# Designing a minibinder against a Succinivibrio PD-(D/E)XK nuclease domain-containing protein

The target is a PD-(D/E)XK nuclease domain-containing protein from Succinivibrio.

Target sequence: MMQLRLQLSSSFDNKTACILELKKTENLEDCYDAAQAATKQIIQKNYAAKFISRRYKKVYGIGIGFAQKSCEIVSLGNLVEDSVNK

Starting binder sequence: MLSLLELIKLVAETSPKGTARIIILKSKKGKIKVKIYPDDSEEPIEKYVSNPDKVPPDLQEAFNEILN

Structure prediction before any mutation:
């Protein structure tokens, strides 16, 4: 049996938000770890909660660790649909 | 007129903790609104992105979802 997760049309409210958490580091080798820490902060501080309560359908969480001109980006994906499994 | 990279650099260099939260929303007019919260600030700096094509590739999927 296929799963019935029906988002059938784009006629729904297109409320979409992207939450970025940025963390500066002094060393280029730490950017990935900083990006991961940023994503954990998005979850820990529950930044998506107010968008979910305002009926946003898509809330993306993205952590960015950067140094000088370089950055690393870690995406949590859509925070609205993945919270139930973990 | 700030690109996303210029926003990252500006906020991180002016924030004592080196952190910032940025909220990106699509307005109903199709423009992208950017709210920047340096460190633990409760007052955002609000900007509009005039050229979304300058988005880094890793953010491109998220911005494409916001635009569509």
């Amino acid at each position: 049996m296929m799963q019935l997760r029906l988002q059938l049309s784009s006629s729904f409210d297109n409320k979409t938000a992207c939450i970025l958490e940025l963390k500066k580091t002094e060393n280029l080798e730490d950017c990935y770890d900083a990006a991961q820490a940023a994503t954990k902060q998005i979850i820990q501080k529950n930044y998506a909660a107010k968008f979910i309560s305002r009926r946003y359908k898509k809330v993306y969480g993205i952590g960015i660790g950067f140094a000088q001109k370089s950055c690393e980006i870690v995406s949590l994906g859509n925070l609205v649909e993945d919270s139930v499994n973990k | 007129m700030l690109s996303l990279l210029e926003l990252i650099k500006l906020v991180a260099e002016t924030s004592p903790k080196g952190t910032a939260r940025i909220i990106i929303l699509k307005s109903k007019k199709g423009k992208i609104k950017v709210k920047i919260y340096p460190d633990d600030s409760e007052e955002p700096i609000e900007k509009y992105v005039s050229n979304p094509d300058k988005v880094p590739p890793d953010l491109q999927e998220a911005f494409n979802e916001i635009l569509n």

All structures and effects on binding described here are computed predictions, not laboratory measurements.

## The first helix and the first strand

Trial 1 changes binder Ala12 to Ile and Lys26 to Pro, and predicted affinity is higher. In the first helix, Ala12 only grazes target Phe66, whereas isoleucine reaches target Leu22, Lys23, Lys24 and Phe66. Pro26, in the strand, makes as little contact as the lysine did. The added nonpolar surface at 12 is a plausible explanation, though the changes are not separated. Both are kept.

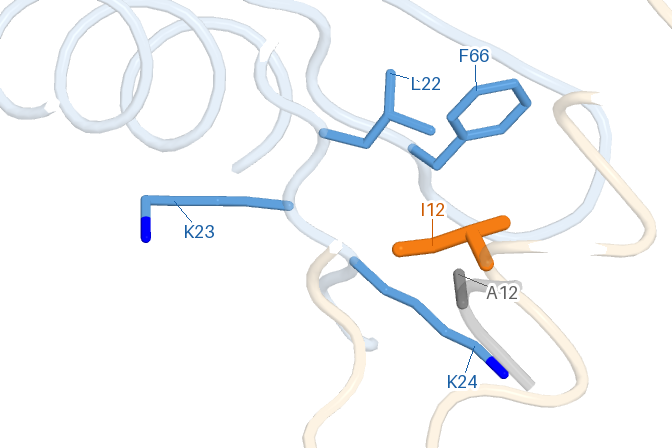
Binder Ala12 to Ile beside target Leu22, Lys23, Lys24 and Phe66, with the old side chain gray, the new one orange and the target blue. Throughout, dashed lines are the polar contacts of just the one model drawn; only those that persist from model to model count as bonds in the text.

Trial 2 changes Ile23 to Thr and Leu25 to Asp. Predicted affinity is far lower, and no reliable pose emerges. The original strand residues cover target Ile19 and Phe51, and Ala17 and Tyr56, respectively. Smaller, polar replacements probably suit this hydrophobic patch poorly.

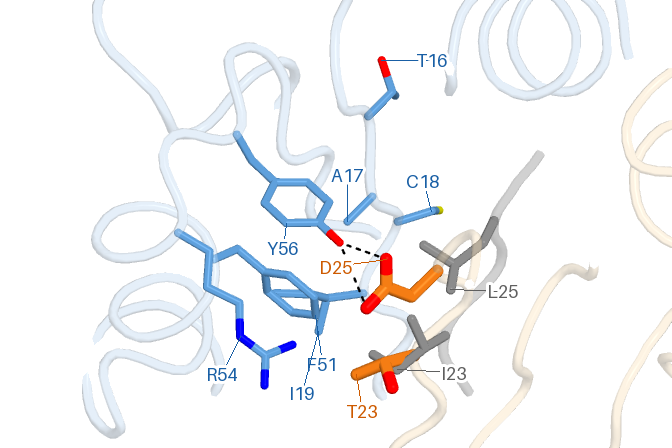
Binder Ile23 to Thr and Leu25 to Asp near target Ala17, Ile19, Phe51 and Tyr56.

With Ile24 to Thr and Pro56 to Lys, trial 3 also has far lower predicted affinity and an uncertain pose. Ile24 pairs its backbone with target Cys18 and rests on Leu20, while Pro56, in a loop, touches target Ile73. Both changes put polar groups where nonpolar ones sat, and either could be responsible.

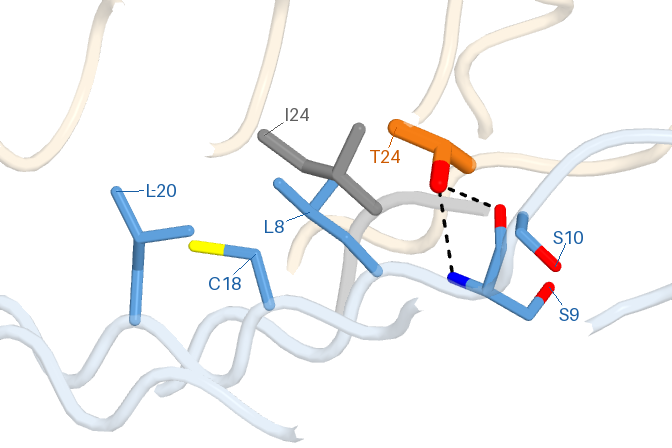
Binder Ile24 to Thr near target Cys18 and Leu20.

Trial 4 changes Ile12 to Val and Ala20 to Leu, leaving predicted affinity far lower. Valine gives up the contact with target Lys23. Leu20 retains alanine's backbone hydrogen bond and packing with target Leu22, but the binder shifts, picking up target Leu8 and Phe12. Position 20 may have little room for a larger side chain.

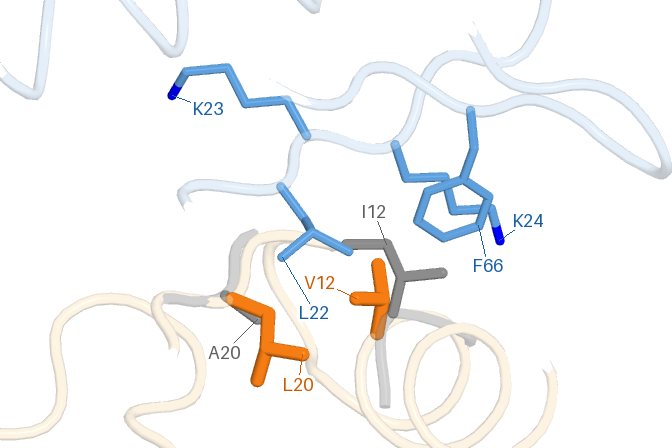
Binder Ile12 to Val and Ala20 to Leu with target Leu22, Lys23, Lys24 and Phe66.

## The strand and the second helix

In trial 5, Ile24 becomes Leu and Ala62 becomes Ile, and predicted affinity is higher. Leu24 preserves the backbone pairing and now lies against target Cys18 as well as Leu20. In the second helix, alanine reached only target Tyr60, whereas isoleucine also meets target Cys18 and Ile62. Together they appear to fill this nonpolar surface better, although binder Leu25 and Ile66 each lose a contact. Both changes carry forward.

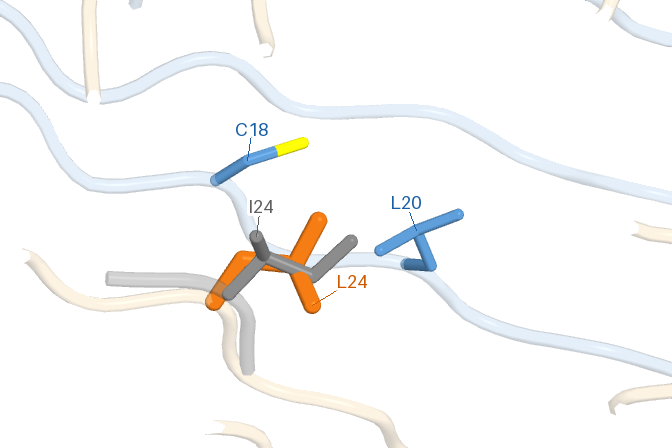
Binder Ile24 to Leu against target Cys18 and Leu20.

Trial 6 changes Ala20 to Asp and Ile22 to Pro. Predicted affinity is far lower than for the best design so far, with no dependable placement of the binder. The original residues hydrogen-bond through their backbones to target Leu22 and Leu20, respectively. Proline lacks an amide hydrogen and tends to disrupt strands, and aspartate adds charge near a leucine, so either could upset the pairing.

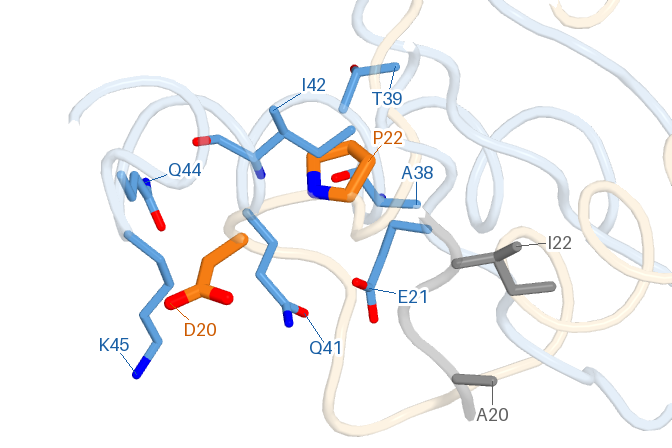
Binder Ala20 to Asp and Ile22 to Pro, laid onto the earlier pose, with target Glu21, Ala38, Ile42 and Lys45.

Changing Arg21 to Thr and Ile62 to Tyr in trial 7 gives lower predicted affinity. Thr21 stays against target Tyr47 and adds a hydrogen bond to Glu21. Tyr62 gains one to target Ser75 but leaves Cys18. The new bonds evidently do not compensate, perhaps because polar groups must shed water to form them.

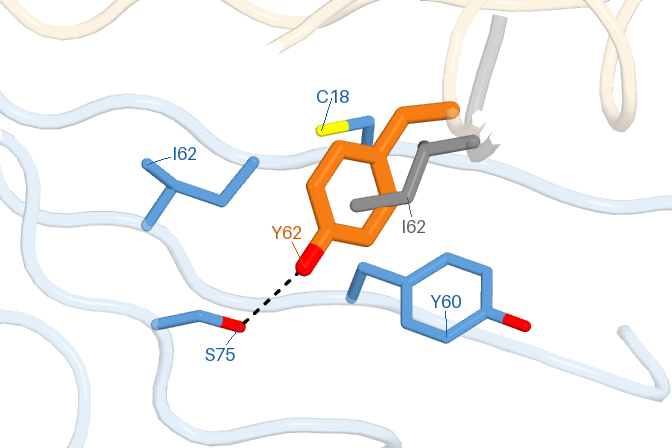
Binder Ile62 to Tyr among target Cys18, Tyr60, Ile62 and Ser75.

Trial 8 combines Ile22 to Ser with Glu65 to Asp, and predicted affinity is lower. Serine maintains the backbone bond to target Leu20 but no longer reaches target Leu22. Asp65 keeps the salt bridge to target Lys58 and the hydrogen bond to Tyr60, while losing Thr16. Thinner hydrophobic packing at 22 is a likely cost.

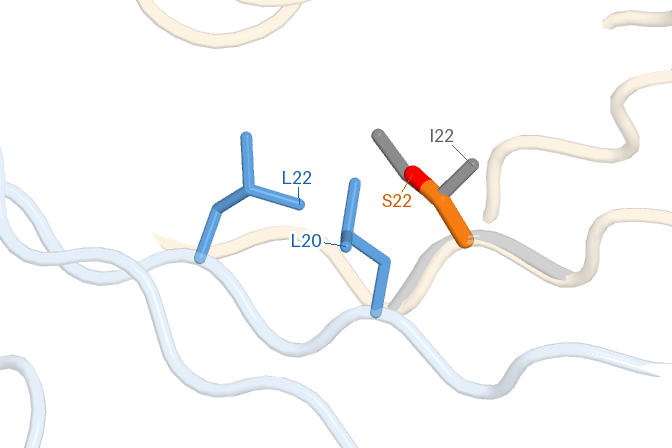
Binder Ile22 to Ser beside target Leu20 and Leu22.

For trial 9, Pro26 to Glu and Ile62 to Val, predicted affinity is again lower. Glu26 trades proline's packing on target Lys15 and Tyr56 for a backbone bond to Thr16. Valine touches the same residues as isoleucine, but with one carbon fewer may fill the space less well.

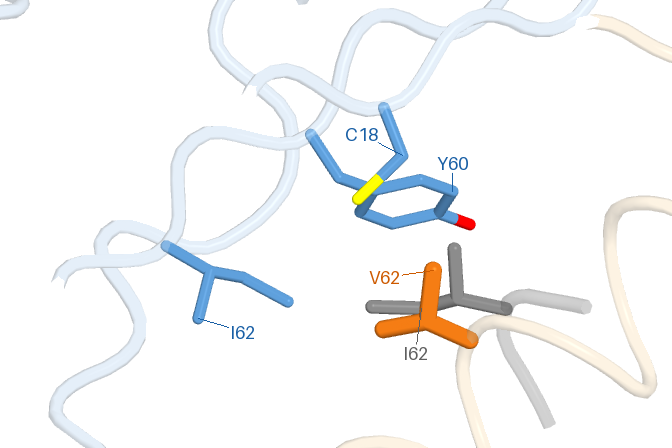
Binder Ile62 to Val against target Cys18, Tyr60 and Ile62.

Trial 10 changes Leu24 back to Ile and Ile62 to Leu, resulting in lower predicted affinity. Ile24 retains leucine's partners, but Leu62 has no lasting contact with the target, and the pose moves. Since these side chains are isomers, shape seems to matter as well as hydrophobicity.

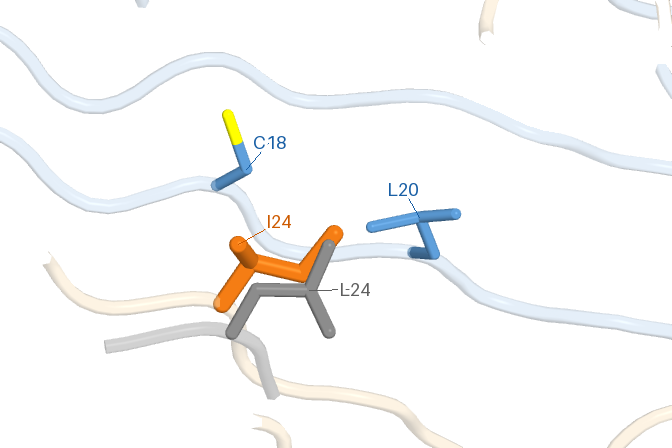
Binder Leu24 to Ile beside target Cys18 and Leu20.

## The helices and neighboring contacts

Trial 11 changes Val11 to Phe and Leu25 to Asp, and predicted affinity is far lower. Val11 lies against target Leu22 and Phe66, contacts that the bulkier ring fails to hold. Asp25 hydrogen-bonds to target Tyr56 but abandons Phe51. As in trial 2, a charge at this aromatic patch may be costly, though neither trial isolates it.

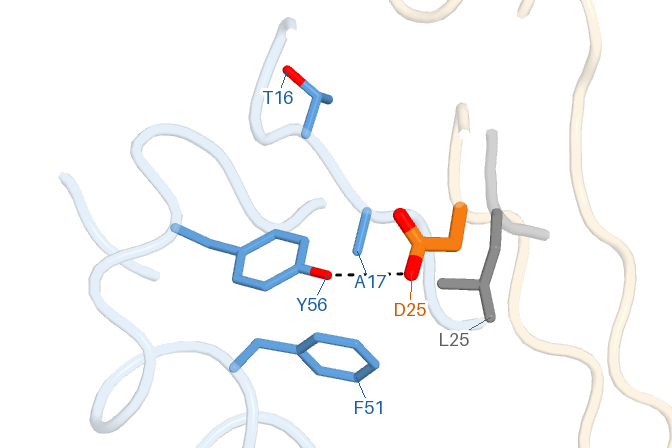
Binder Leu25 to Asp near target Thr16, Ala17, Phe51 and Tyr56.

In trial 12, Ile22 to Val and Glu65 to Arg give lower predicted affinity. Valine preserves the contacts with target Leu20 and Leu22. Arg65 still touches target Tyr60 but loses the hydrogen bond to it and the salt bridge to Lys58, suggesting that this site prefers an acid. Binder Arg21 also comes near the like charge of target Lys50.

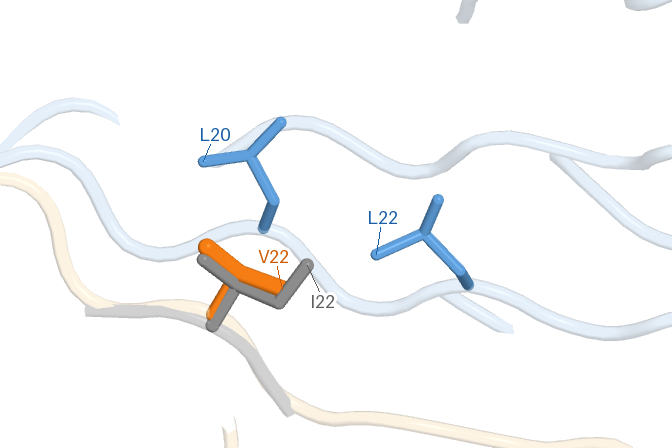
Binder Ile22 to Val beside target Leu20 and Leu22.

Trial 13 replaces both Pro56 and Ile62 with Met. Predicted affinity is lower. Where proline merely brushed target Ile73, Met56 reaches target Leu4 and Leu8. However, the binder shifts, Met62 loses isoleucine's packing, and Glu65 parts from its bonds to target Lys58 and Tyr60. These losses seem to outweigh the new contacts.

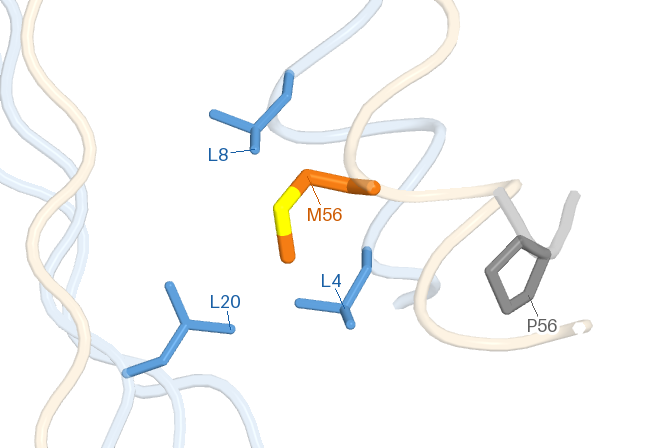
Binder Pro56 to Met near target Leu4, Leu8 and Leu20, with the old binder laid onto the new pose.

With Ala20 to Thr and Glu65 to Lys, trial 14 has lower predicted affinity. Thr20 keeps the backbone bond to target Leu22, but the pose changes, and Lys65 lies by target Ile73 instead of Thr16, Lys58 and Tyr60. Like arginine, lysine cannot supply the opposite charge for target Lys58.

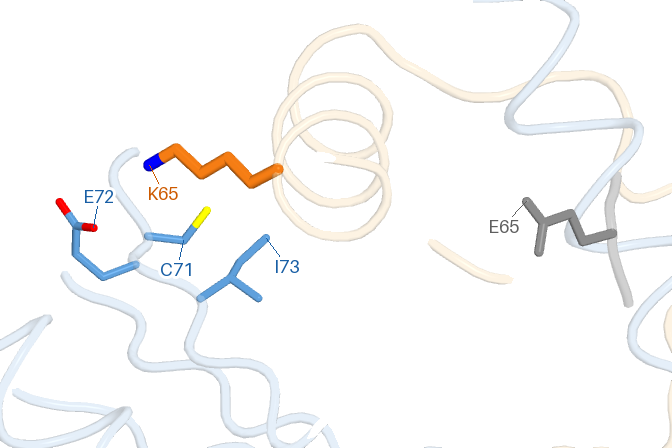
Binder Glu65 to Lys near target Cys71, Glu72 and Ile73, with the old binder laid onto the new pose.

Trial 15 changes Asp58 to Glu and Glu65 to Asp, and predicted affinity is higher. Asp58 had no stable contact, and Glu58 only skims target Ile73. Asp65 retains target Thr16, the Lys58 salt bridge and the Tyr60 hydrogen bond. Elsewhere, binder Ala20 and Leu25 gain packing while Thr19 loses some. These small differences do not clearly explain the gain, but the result points to Ser22 as the likelier liability in trial 8. Both changes are kept.

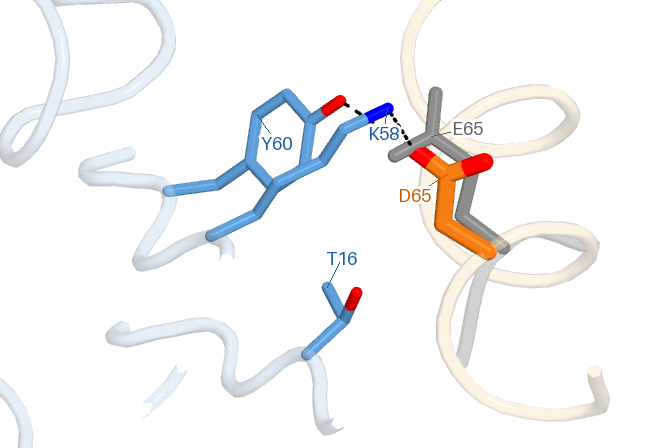
Binder Glu65 to Asp with target Thr16, Lys58 and Tyr60.

Trial 16 changes Leu2 to Ile and Val11 to Ala, for a lower predicted affinity. Neither residue at position 2 holds any target contact. Alanine loses valine's light touch on target Leu22, and binder Ala20 also stops packing there, so valine may help support this corner.

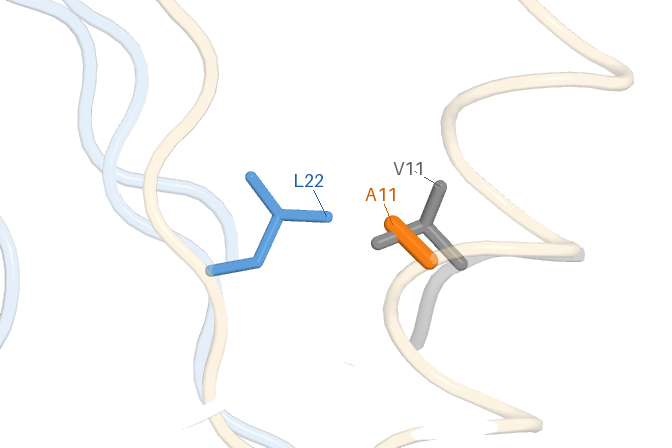
Binder Val11 to Ala near target Leu22.

## What the target wants from a binder

The best design is that of trial 15, carrying Ile12, Leu24, Pro26, Glu58, Ile62 and Asp65. Its predicted affinity is far higher than the starting binder's, and its interface is modelled with confidence.

Final binder sequence: MLSLLELIKLVIETSPKGTARIILLPSKKGKIKVKIYPDDSEEPIEKYVSNPDKVPPELQEIFNDILN

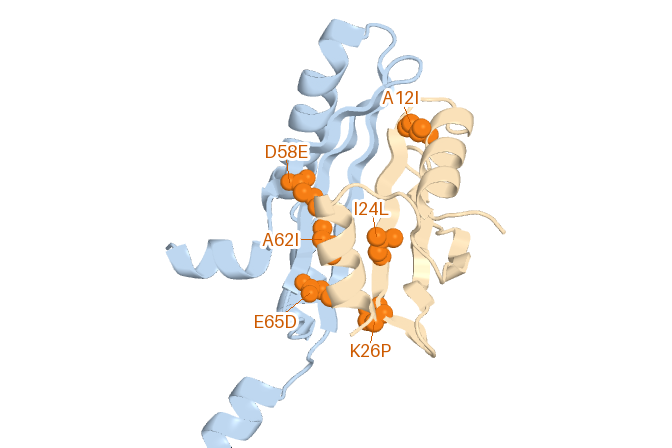
The final complex, with the target pale blue, the binder pale orange and side chains that differ from the start as orange spheres.

The predictions favor a binder strand whose residues 18, 20, 22 and 24 pair through their backbones with target Lys24, Leu22, Leu20 and Cys18. Along it, they favor a small Ala20, hydrophobic Ile22 and Leu24 over target Leu22, Leu20 and Cys18, and Ile23 and Leu25 over target Ile19, Phe51 and Tyr56.

In the first helix, the preferred residues are Ile8 and Ile12 against target Leu22 and Phe66, with a medium-sized Val11 alongside. In the second, they are isoleucine at 62, against target Cys18, Tyr60 and Ile62, and an acid at 65 for target Lys58 and Tyr60.

Because the changes come in pairs, these preferences remain inferences. The predictions argue against polar replacements at binder positions 22 to 25, proline at 22, larger residues at 11 or 20, positive charge at 65, and trading close nonpolar packing for an extra hydrogen bond.